The target is an IrrE N-terminal-like domain-containing protein from Spirochaetia.

Target sequence: MPVIDREYINELAEHISESLDLSIPVSLEQVVTKLGGELSRQKLPESVDAIIYKMGDAFQIVISEDSKAGNRDRFSIAHELGHLFLHMGYLIDPEKWASTPEYKDSVYLRYGYSEEEFEANEFAAALLMPRSAYAAAVEKYTVAGRCDVAKLADHFQVSKKAALIRGRWLGIFRWQ

Starting minibinder: MKRKKRSGRRKKNQIKVQFSALKLMLRYIRKEAKEDDNPEEIEYLINQIENLLKQIKKLMEEA

The two are predicted to dock like this:
């Protein structure tokens, strides 16, 4: 796997989206199914929104039963897909995938480094809010130099916070 | 057959993603060759391309 930086993460998410013929707003259930994984709800430890683990040659993403539902669940699933590709190497790095622990050994992935968490968040943002579609939506929802972040967030089916942070990292919005 | 068709769709999607990974690795090999000439990273990426090609061939033979 190449060095993981913002450009690589965005390119990977774009290629995955094209390969799976994804539309905006992205259906995470379809992404998981098309990739051969499973999505379920179970009781998870407090403060854990979702987890991912290897199941043979496939994977499972588990969402907390206590989840607030809606747009946060979507971002949490996309975040775990970031770990799947970037940190577990599913379909993109066979050596890394082969060395990834099975379900009972996946506790290690829950305590991922803060850098890995930033990388997974960038992947989630890139998958849900691709750069070109994001720029187009900002243009569409900006009037007199002010973007309607609520409409932008609804367009991608993400939280206002996620939409705003995406724009800041892409250099479209100022850090305020 | 239904069973083959369902299995074929999942394998086709996986193969598409693997082809995208191959294209990205080739691009980054060119970048490494230009920027800092890191033969260990280039060799690693070449080995991963070979591994992905083997997996794709196996999936195509099973479909």

Every structure and binding outcome here is computed rather than measured.

## Tyr28Trp/Lys58Glu

The binder's Tyr28 rests against target Pro2 and Tyr8 and hydrogen-bonds to Glu11, while its Lys58 makes no steady contact. The double mutation is predicted to be neutral. Trp28 keeps the Glu11 bond and reaches target Asp5 and Glu7, but contacts with Met1, Pro2 and the Glu95 backbone disappear, so gains and losses may cancel. The starting design remains the running best.

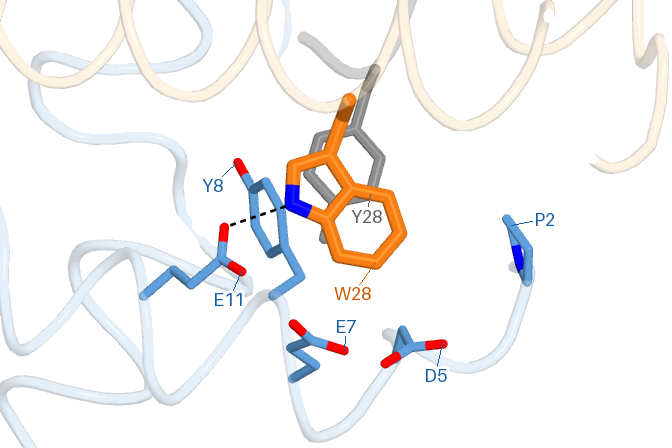
Tyr28Trp near target Pro2, Tyr8 and Glu11, with the old side chain gray, the new one orange and target residues blue. In every panel, a dashed line is a polar contact in that particular model; only those that persist from model to model count as bonds in the text.

## Leu24Phe

Leu24, on the binder's first helix, nestles against Glu11, Leu12 and His15 of a target helix. With phenylalanine there, the mutant is expected to be a far weaker binder. No reliable pose emerges, perhaps because the ring is too bulky for this spot.

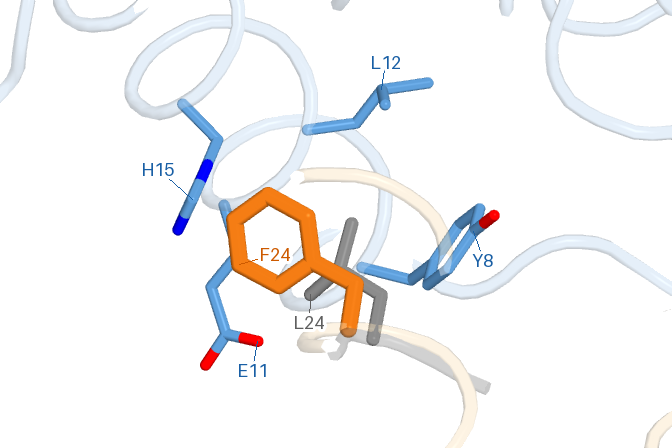
Leu24Phe beside target Glu11, Leu12 and His15.

## Tyr28Phe/Gln55Lys

This mutant removes Tyr28's hydroxyl and replaces Gln55, which touches target Pro94. It is disfavored by the calculation, and its placement is uncertain. Phenylalanine cannot hydrogen-bond to target Glu11, a plausible cost, although the lysine may contribute.

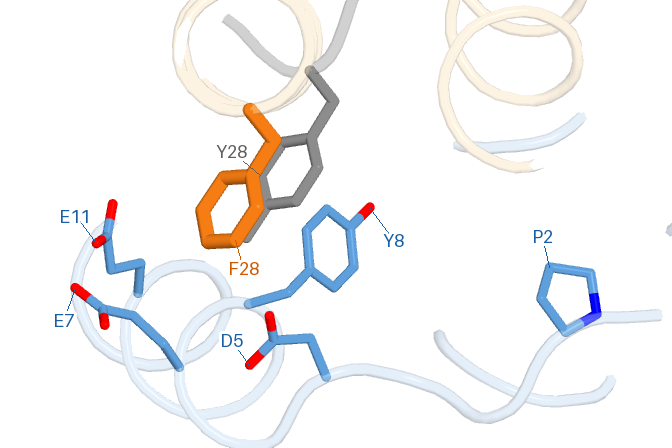
Tyr28Phe near target Pro2, Tyr8 and Glu11.

## Gln14Lys/Tyr28Trp

Tryptophan returns with a mutation at Gln14, which hydrogen-bonds to target Tyr90 and leans on Leu91. Predicted binding is essentially unchanged. Lys14 keeps the Leu91 contact but loses the bond, and Trp28 makes the same trade as before.

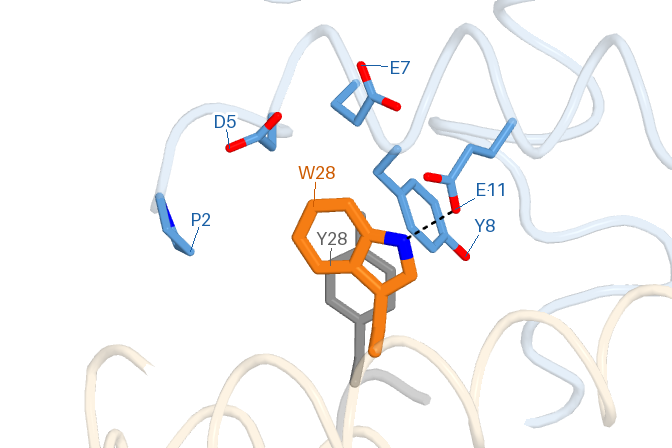
Tyr28Trp among target Asp5, Glu7, Tyr8 and Glu11.

## Leu24Phe/Arg27Asp

Binder Leu24 and Arg27 both meet target Glu11, the arginine through a salt bridge. Replacing them is predicted to be strongly deleterious, leaving no dependable pose. Leu24Phe alone already does this, and a negative charge facing Glu11 is unlikely to help.

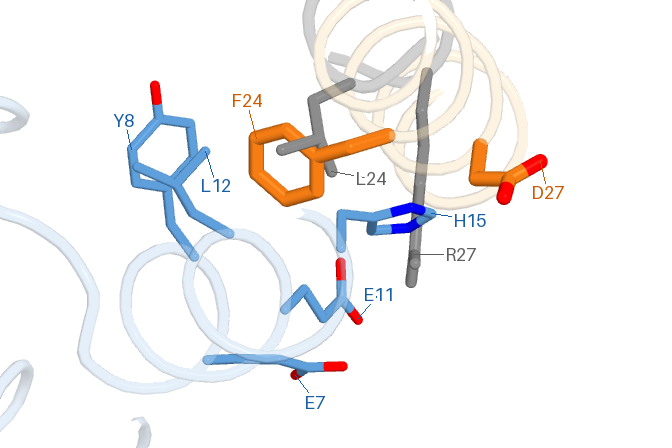
Leu24Phe/Arg27Asp facing target Glu7, Glu11 and His15.

## Leu24Gln

Here a polar, unbranched side chain takes Leu24's place against target Glu11, Leu12 and His15. The calculation strongly disfavors it and cannot place the binder with confidence. Together with the phenylalanine result, this suggests that both shape and hydrophobicity matter.

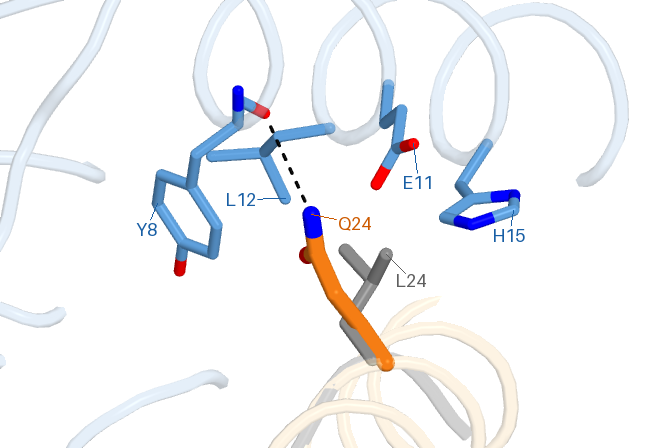
Leu24Gln beside target Glu11, Leu12 and His15.

## Leu45Ser/Asn51His

On the binder's second helix, Leu45 covers target Met1 and Pro2, and Asn51 touches target Pro94. This mutant is expected to be a weaker binder. His51 still reaches Pro94, but Ser45 has no steady partner, and Tyr28 lets go of target Pro2. Packing lost without compensation may be the cause.

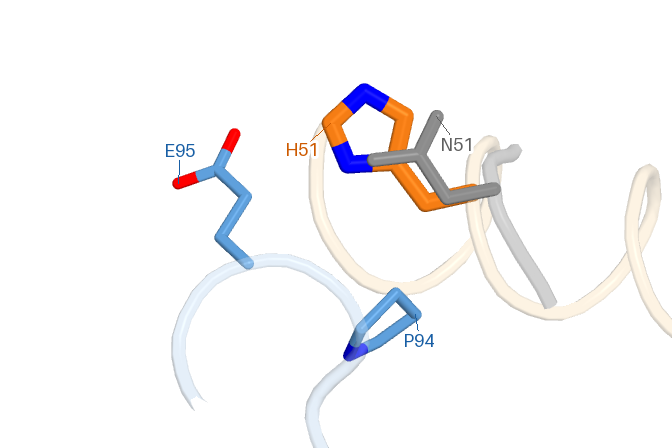
Asn51His next to target Pro94 and Glu95.

## Tyr28Arg/Asn51Phe

Arginine replaces the binder's ring beside target Pro2, Tyr8 and Glu11, while phenylalanine replaces the asparagine on target Pro94. The pair is predicted to be deleterious. Phe51 holds its contact, but Arg28 retains only Tyr8. As with Phe28, the missing Glu11 bond is a suspect, though neither mutant isolates it.

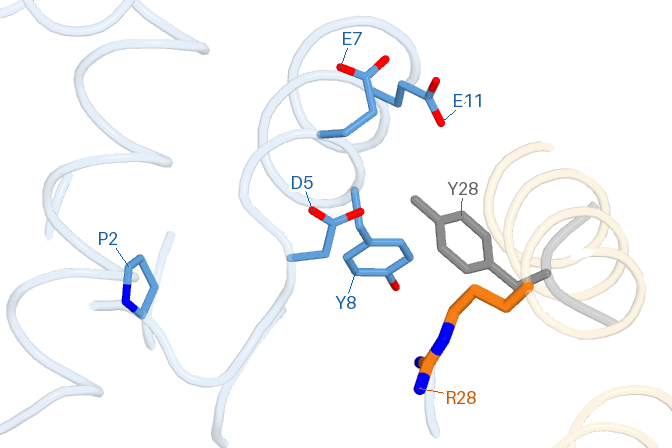
Tyr28Arg near target Pro2, Tyr8 and Glu11.

## Ser20Leu/Tyr44Lys

Binder Ser20 lies against target His15 and hydrogen-bonds to Ser19, while binder Tyr44 bonds to target Asp93. A much weaker binder is expected, and no trustworthy pose is found. Leucine may crowd the serine's niche, but losing the tyrosine could also matter.

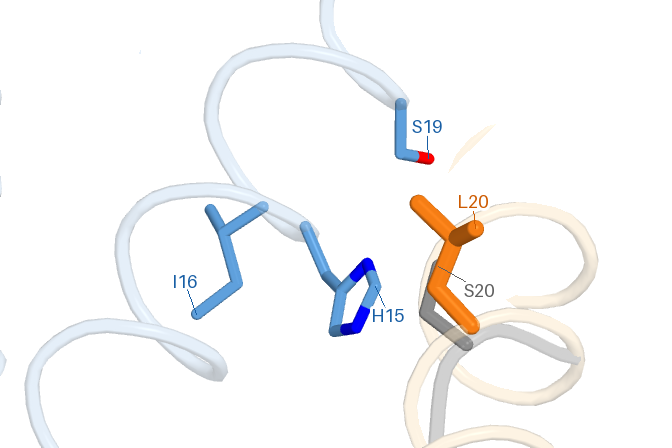
Ser20Leu against target His15, Ile16 and Ser19.

## Lys16Glu/Ser20Asn

Binder Lys16 and Ser20 both hydrogen-bond with target Ser19, the former through a backbone interaction. The mutant is heavily disfavored by the calculation, with its docking unresolved. Position 20 may have little spare room, although the charge reversal at 16 is another candidate.

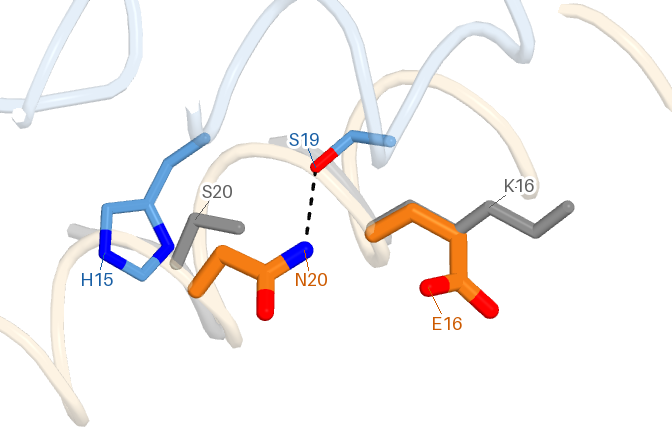
Lys16Glu/Ser20Asn beside target His15 and Ser19.

## Arg10Gln/Asn13Ala

The binder's Arg10 touches target Gly36, and its Asn13 sits against target Leu20 and Lys34. These mutations are predicted to be neutral. Gln10 bonds to the backbone of target Thr33, while Ala13 only grazes its neighbors, suggesting some tolerance at this end of the helix.

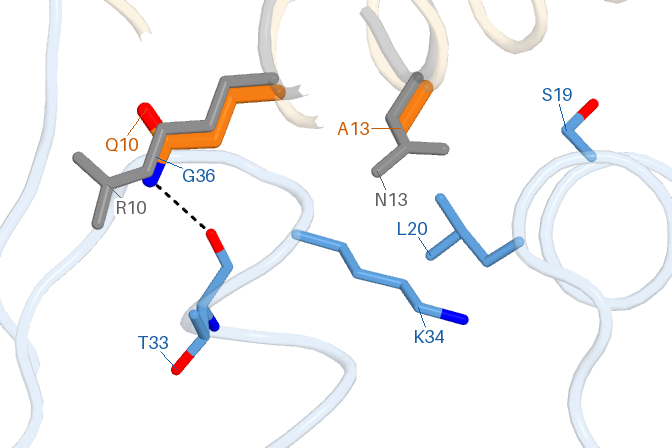
Arg10Gln/Asn13Ala near target Leu20, Thr33, Lys34 and Gly36.

## Gln14Phe/Leu24His

Rings replace Gln14, beside target Tyr90 and Leu91, and Leu24, beside target Glu11, Leu12 and His15. The calculation disfavors the combination and offers no secure pose. Histidine probably fits the leucine site poorly, though its effect cannot be separated from that of Phe14.

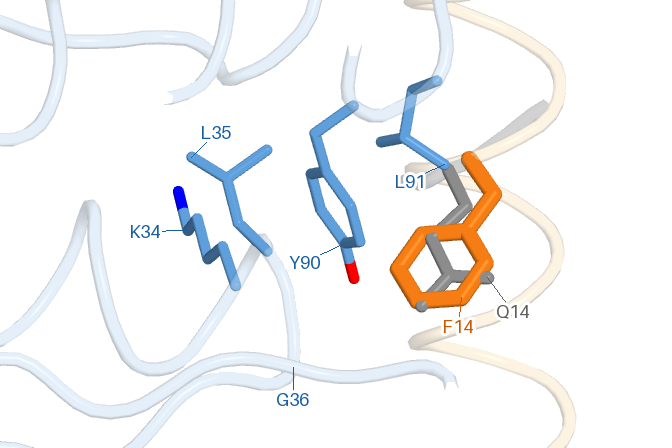
Gln14Phe near target Leu35, Tyr90 and Leu91.

## Arg27Lys/Leu45Met

These conservative swaps affect Arg27's salt bridge to target Glu11 and Leu45's contact with target Met1 and Pro2. Expected binding stays about level. Lys27 preserves the bridge, so either positive residue seems to serve. Met45 has no lasting contact, but binder Glu41 picks up Pro2.

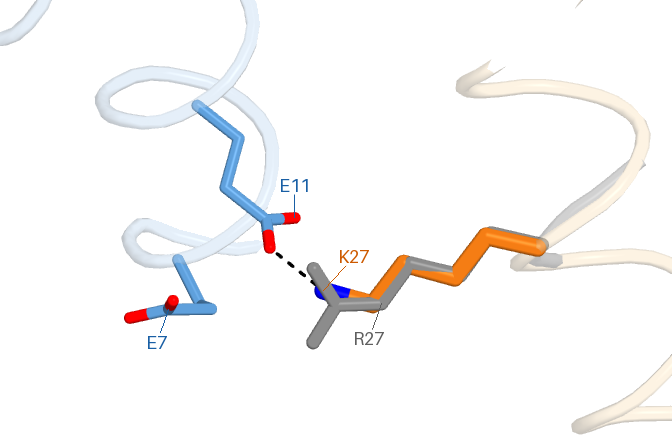
Arg27Lys opposite target Glu7 and Glu11.

## Leu45Arg/Gln48Leu

Still in the starting design, Leu45 touches target Met1 and Pro2, and Gln48 hydrogen-bonds to the side chain and backbone of target Glu95. Mutating both is predicted to be beneficial, and this mutant becomes the running best.

Leu48 lies against target Asp93, while Arg45 just brushes target Tyr8. Elsewhere, binder Met25 gains a contact with Tyr8 and binder Asn51 bonds to Glu95, though some packing on target Pro2, His15 and Ile92 is lost. The gain may reflect a resettled interface, and neither mutation can take sole credit.

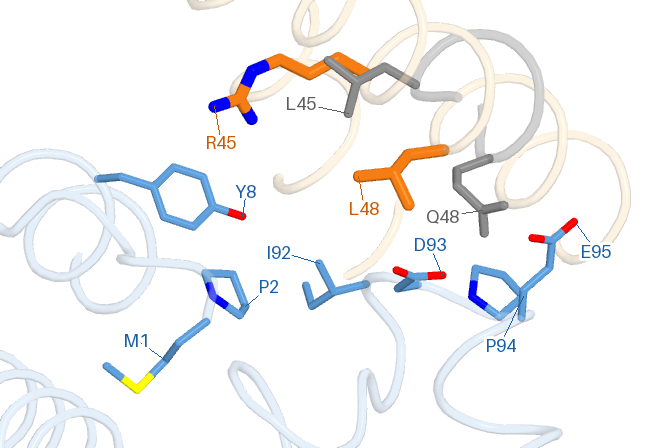
Leu45Arg/Gln48Leu near target Pro2, Tyr8, Asp93 and Glu95.

## Asn13Lys

In the new running best, Asn13 still rests on target Leu20 and Lys34. Lysine here is expected to give a weaker binder. It forms a salt bridge with target Asp21, but also brings its positive charge close to Lys34, and binder Arg10 loses target Gly36. Repulsion may outweigh the new bridge.

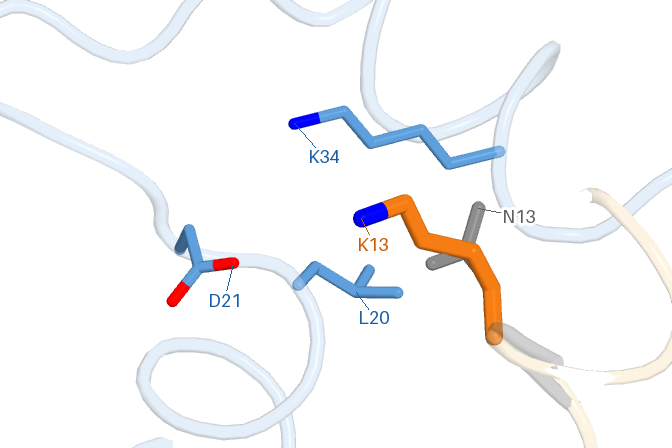
Asn13Lys among target Leu20, Asp21 and Lys34.

## Leu24Asp/Leu48Phe

Leu24 now contacts target Tyr8, Glu11 and Leu12, and Leu48 contacts target Asp93. The mutations are predicted to be severely deleterious, and no convincing complex appears. Burying a carboxylate beside Glu11 is probably costly, whatever Phe48 contributes.

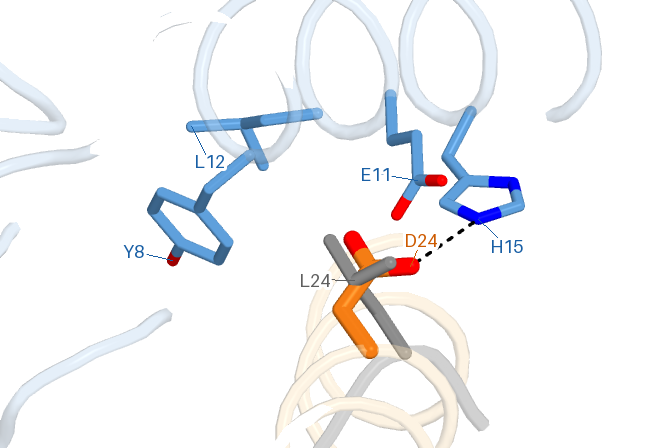
Leu24Asp beside target Tyr8, Glu11 and Leu12.

## Tyr28Trp

Tyr28 now packs against target Tyr8 and Glu11, hydrogen-bonding to Glu11 and to the Tyr8 backbone. Tried alone, tryptophan is favored by the calculation and joins the running best.

The larger ring spans target Asp5, Glu7, Tyr8 and Glu11 and keeps the Glu11 bond. In the earlier, neutral mutants it came with lost Leu45 and Gln48 contacts. Those residues are already gone, so the extra packing may now come at less cost.

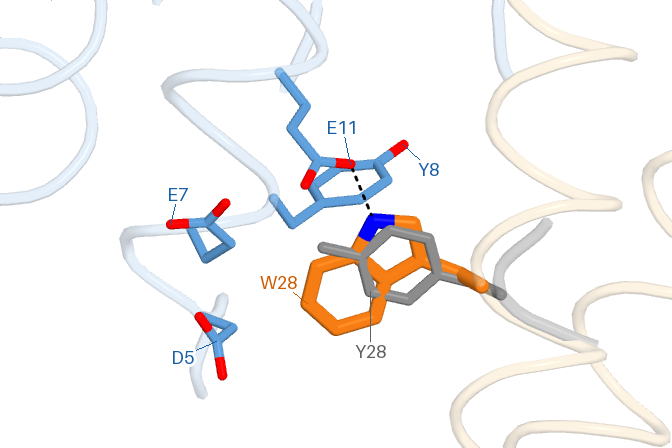
Tyr28Trp alongside target Asp5, Glu7, Tyr8 and Glu11.

## Ala21Leu/Met60Val

Binder Ala21 scarcely reaches target Leu91 and Ile92, and binder Met60 has no stable target contact. The mutant is expected to be a stronger binder, and both mutations are carried forward.

Leu21 now presses on Ile92, while Val60 stays out of contact. Binder Gln18 and Ser20 gain hydrogen bonds to the target's Leu91 backbone and His15, respectively, as Gln14 and Lys16 lose theirs. Filling a hydrophobic gap is the likeliest explanation, although Ala21Leu is not tested alone.

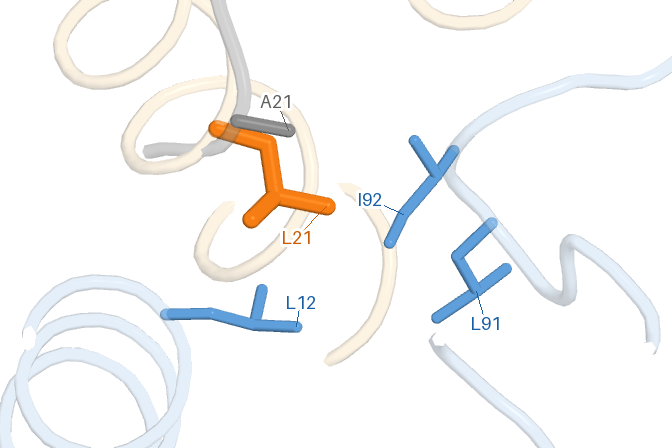
Ala21Leu near target Leu12, Leu91 and Ile92.

## Glu62Lys

Glu62, near the binder's C-terminus, has no regular partner on the target. Reversing its charge is predicted to be neutral, and the running best stands. Lys62 finds no partner either, which probably explains the indifference.

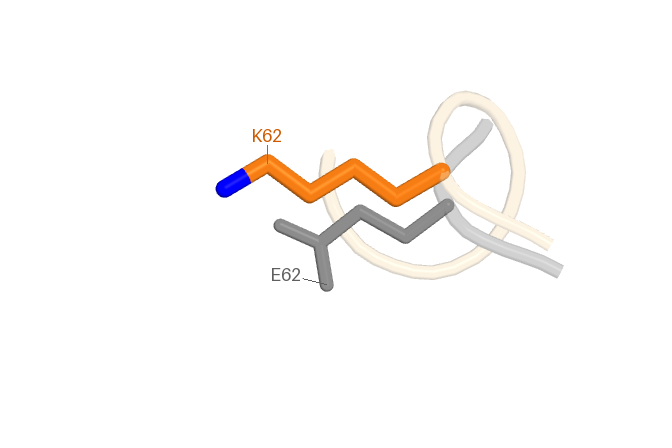
Glu62Lys, with no target residue close enough to draw.

## What the target wants

The overall best carries Ala21Leu/Tyr28Trp/Leu45Arg/Gln48Leu/Met60Val. Its interface is confidently modelled, and it is expected to be a far stronger binder than the start.

Its sequence: MKRKKRSGRRKKNQIKVQFSLLKLMLRWIRKEAKEDDNPEEIEYRINLIENLLKQIKKLVEEA

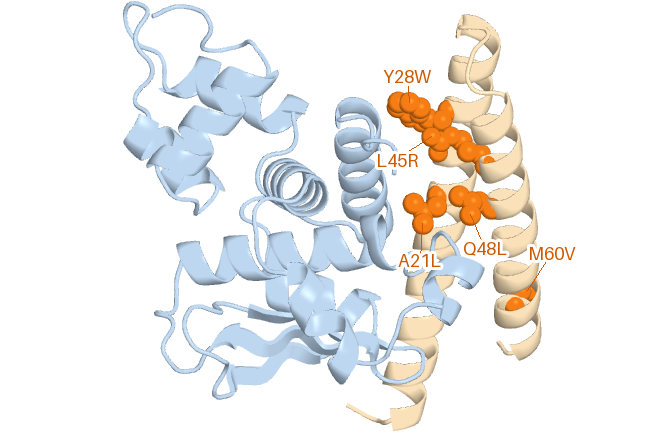
The whole complex, with the target pale blue, the binder pale orange and side chains that differ from the start as orange spheres.

The predictions favor a binder whose first helix meets the target's Tyr8 to His15 stretch with leucine at 24, a positive charge at 27 and a hydrogen-bonding aromatic at 28, preferably tryptophan once Arg45 and Leu48 are present. Against the target's Leu91 to Asp93 loop, they favor hydrophobic packing from binder Val17, Leu21, Leu48 and Leu52, with hydrogen bonds from Gln18 and Tyr44. Keeping the small Ser20 also looks prudent, though that evidence comes from double mutants.

The predictions argue against rings or polar side chains at binder position 24, against giving up the bonds to target Glu11, and against lysine at binder position 13, next to the target's Lys34.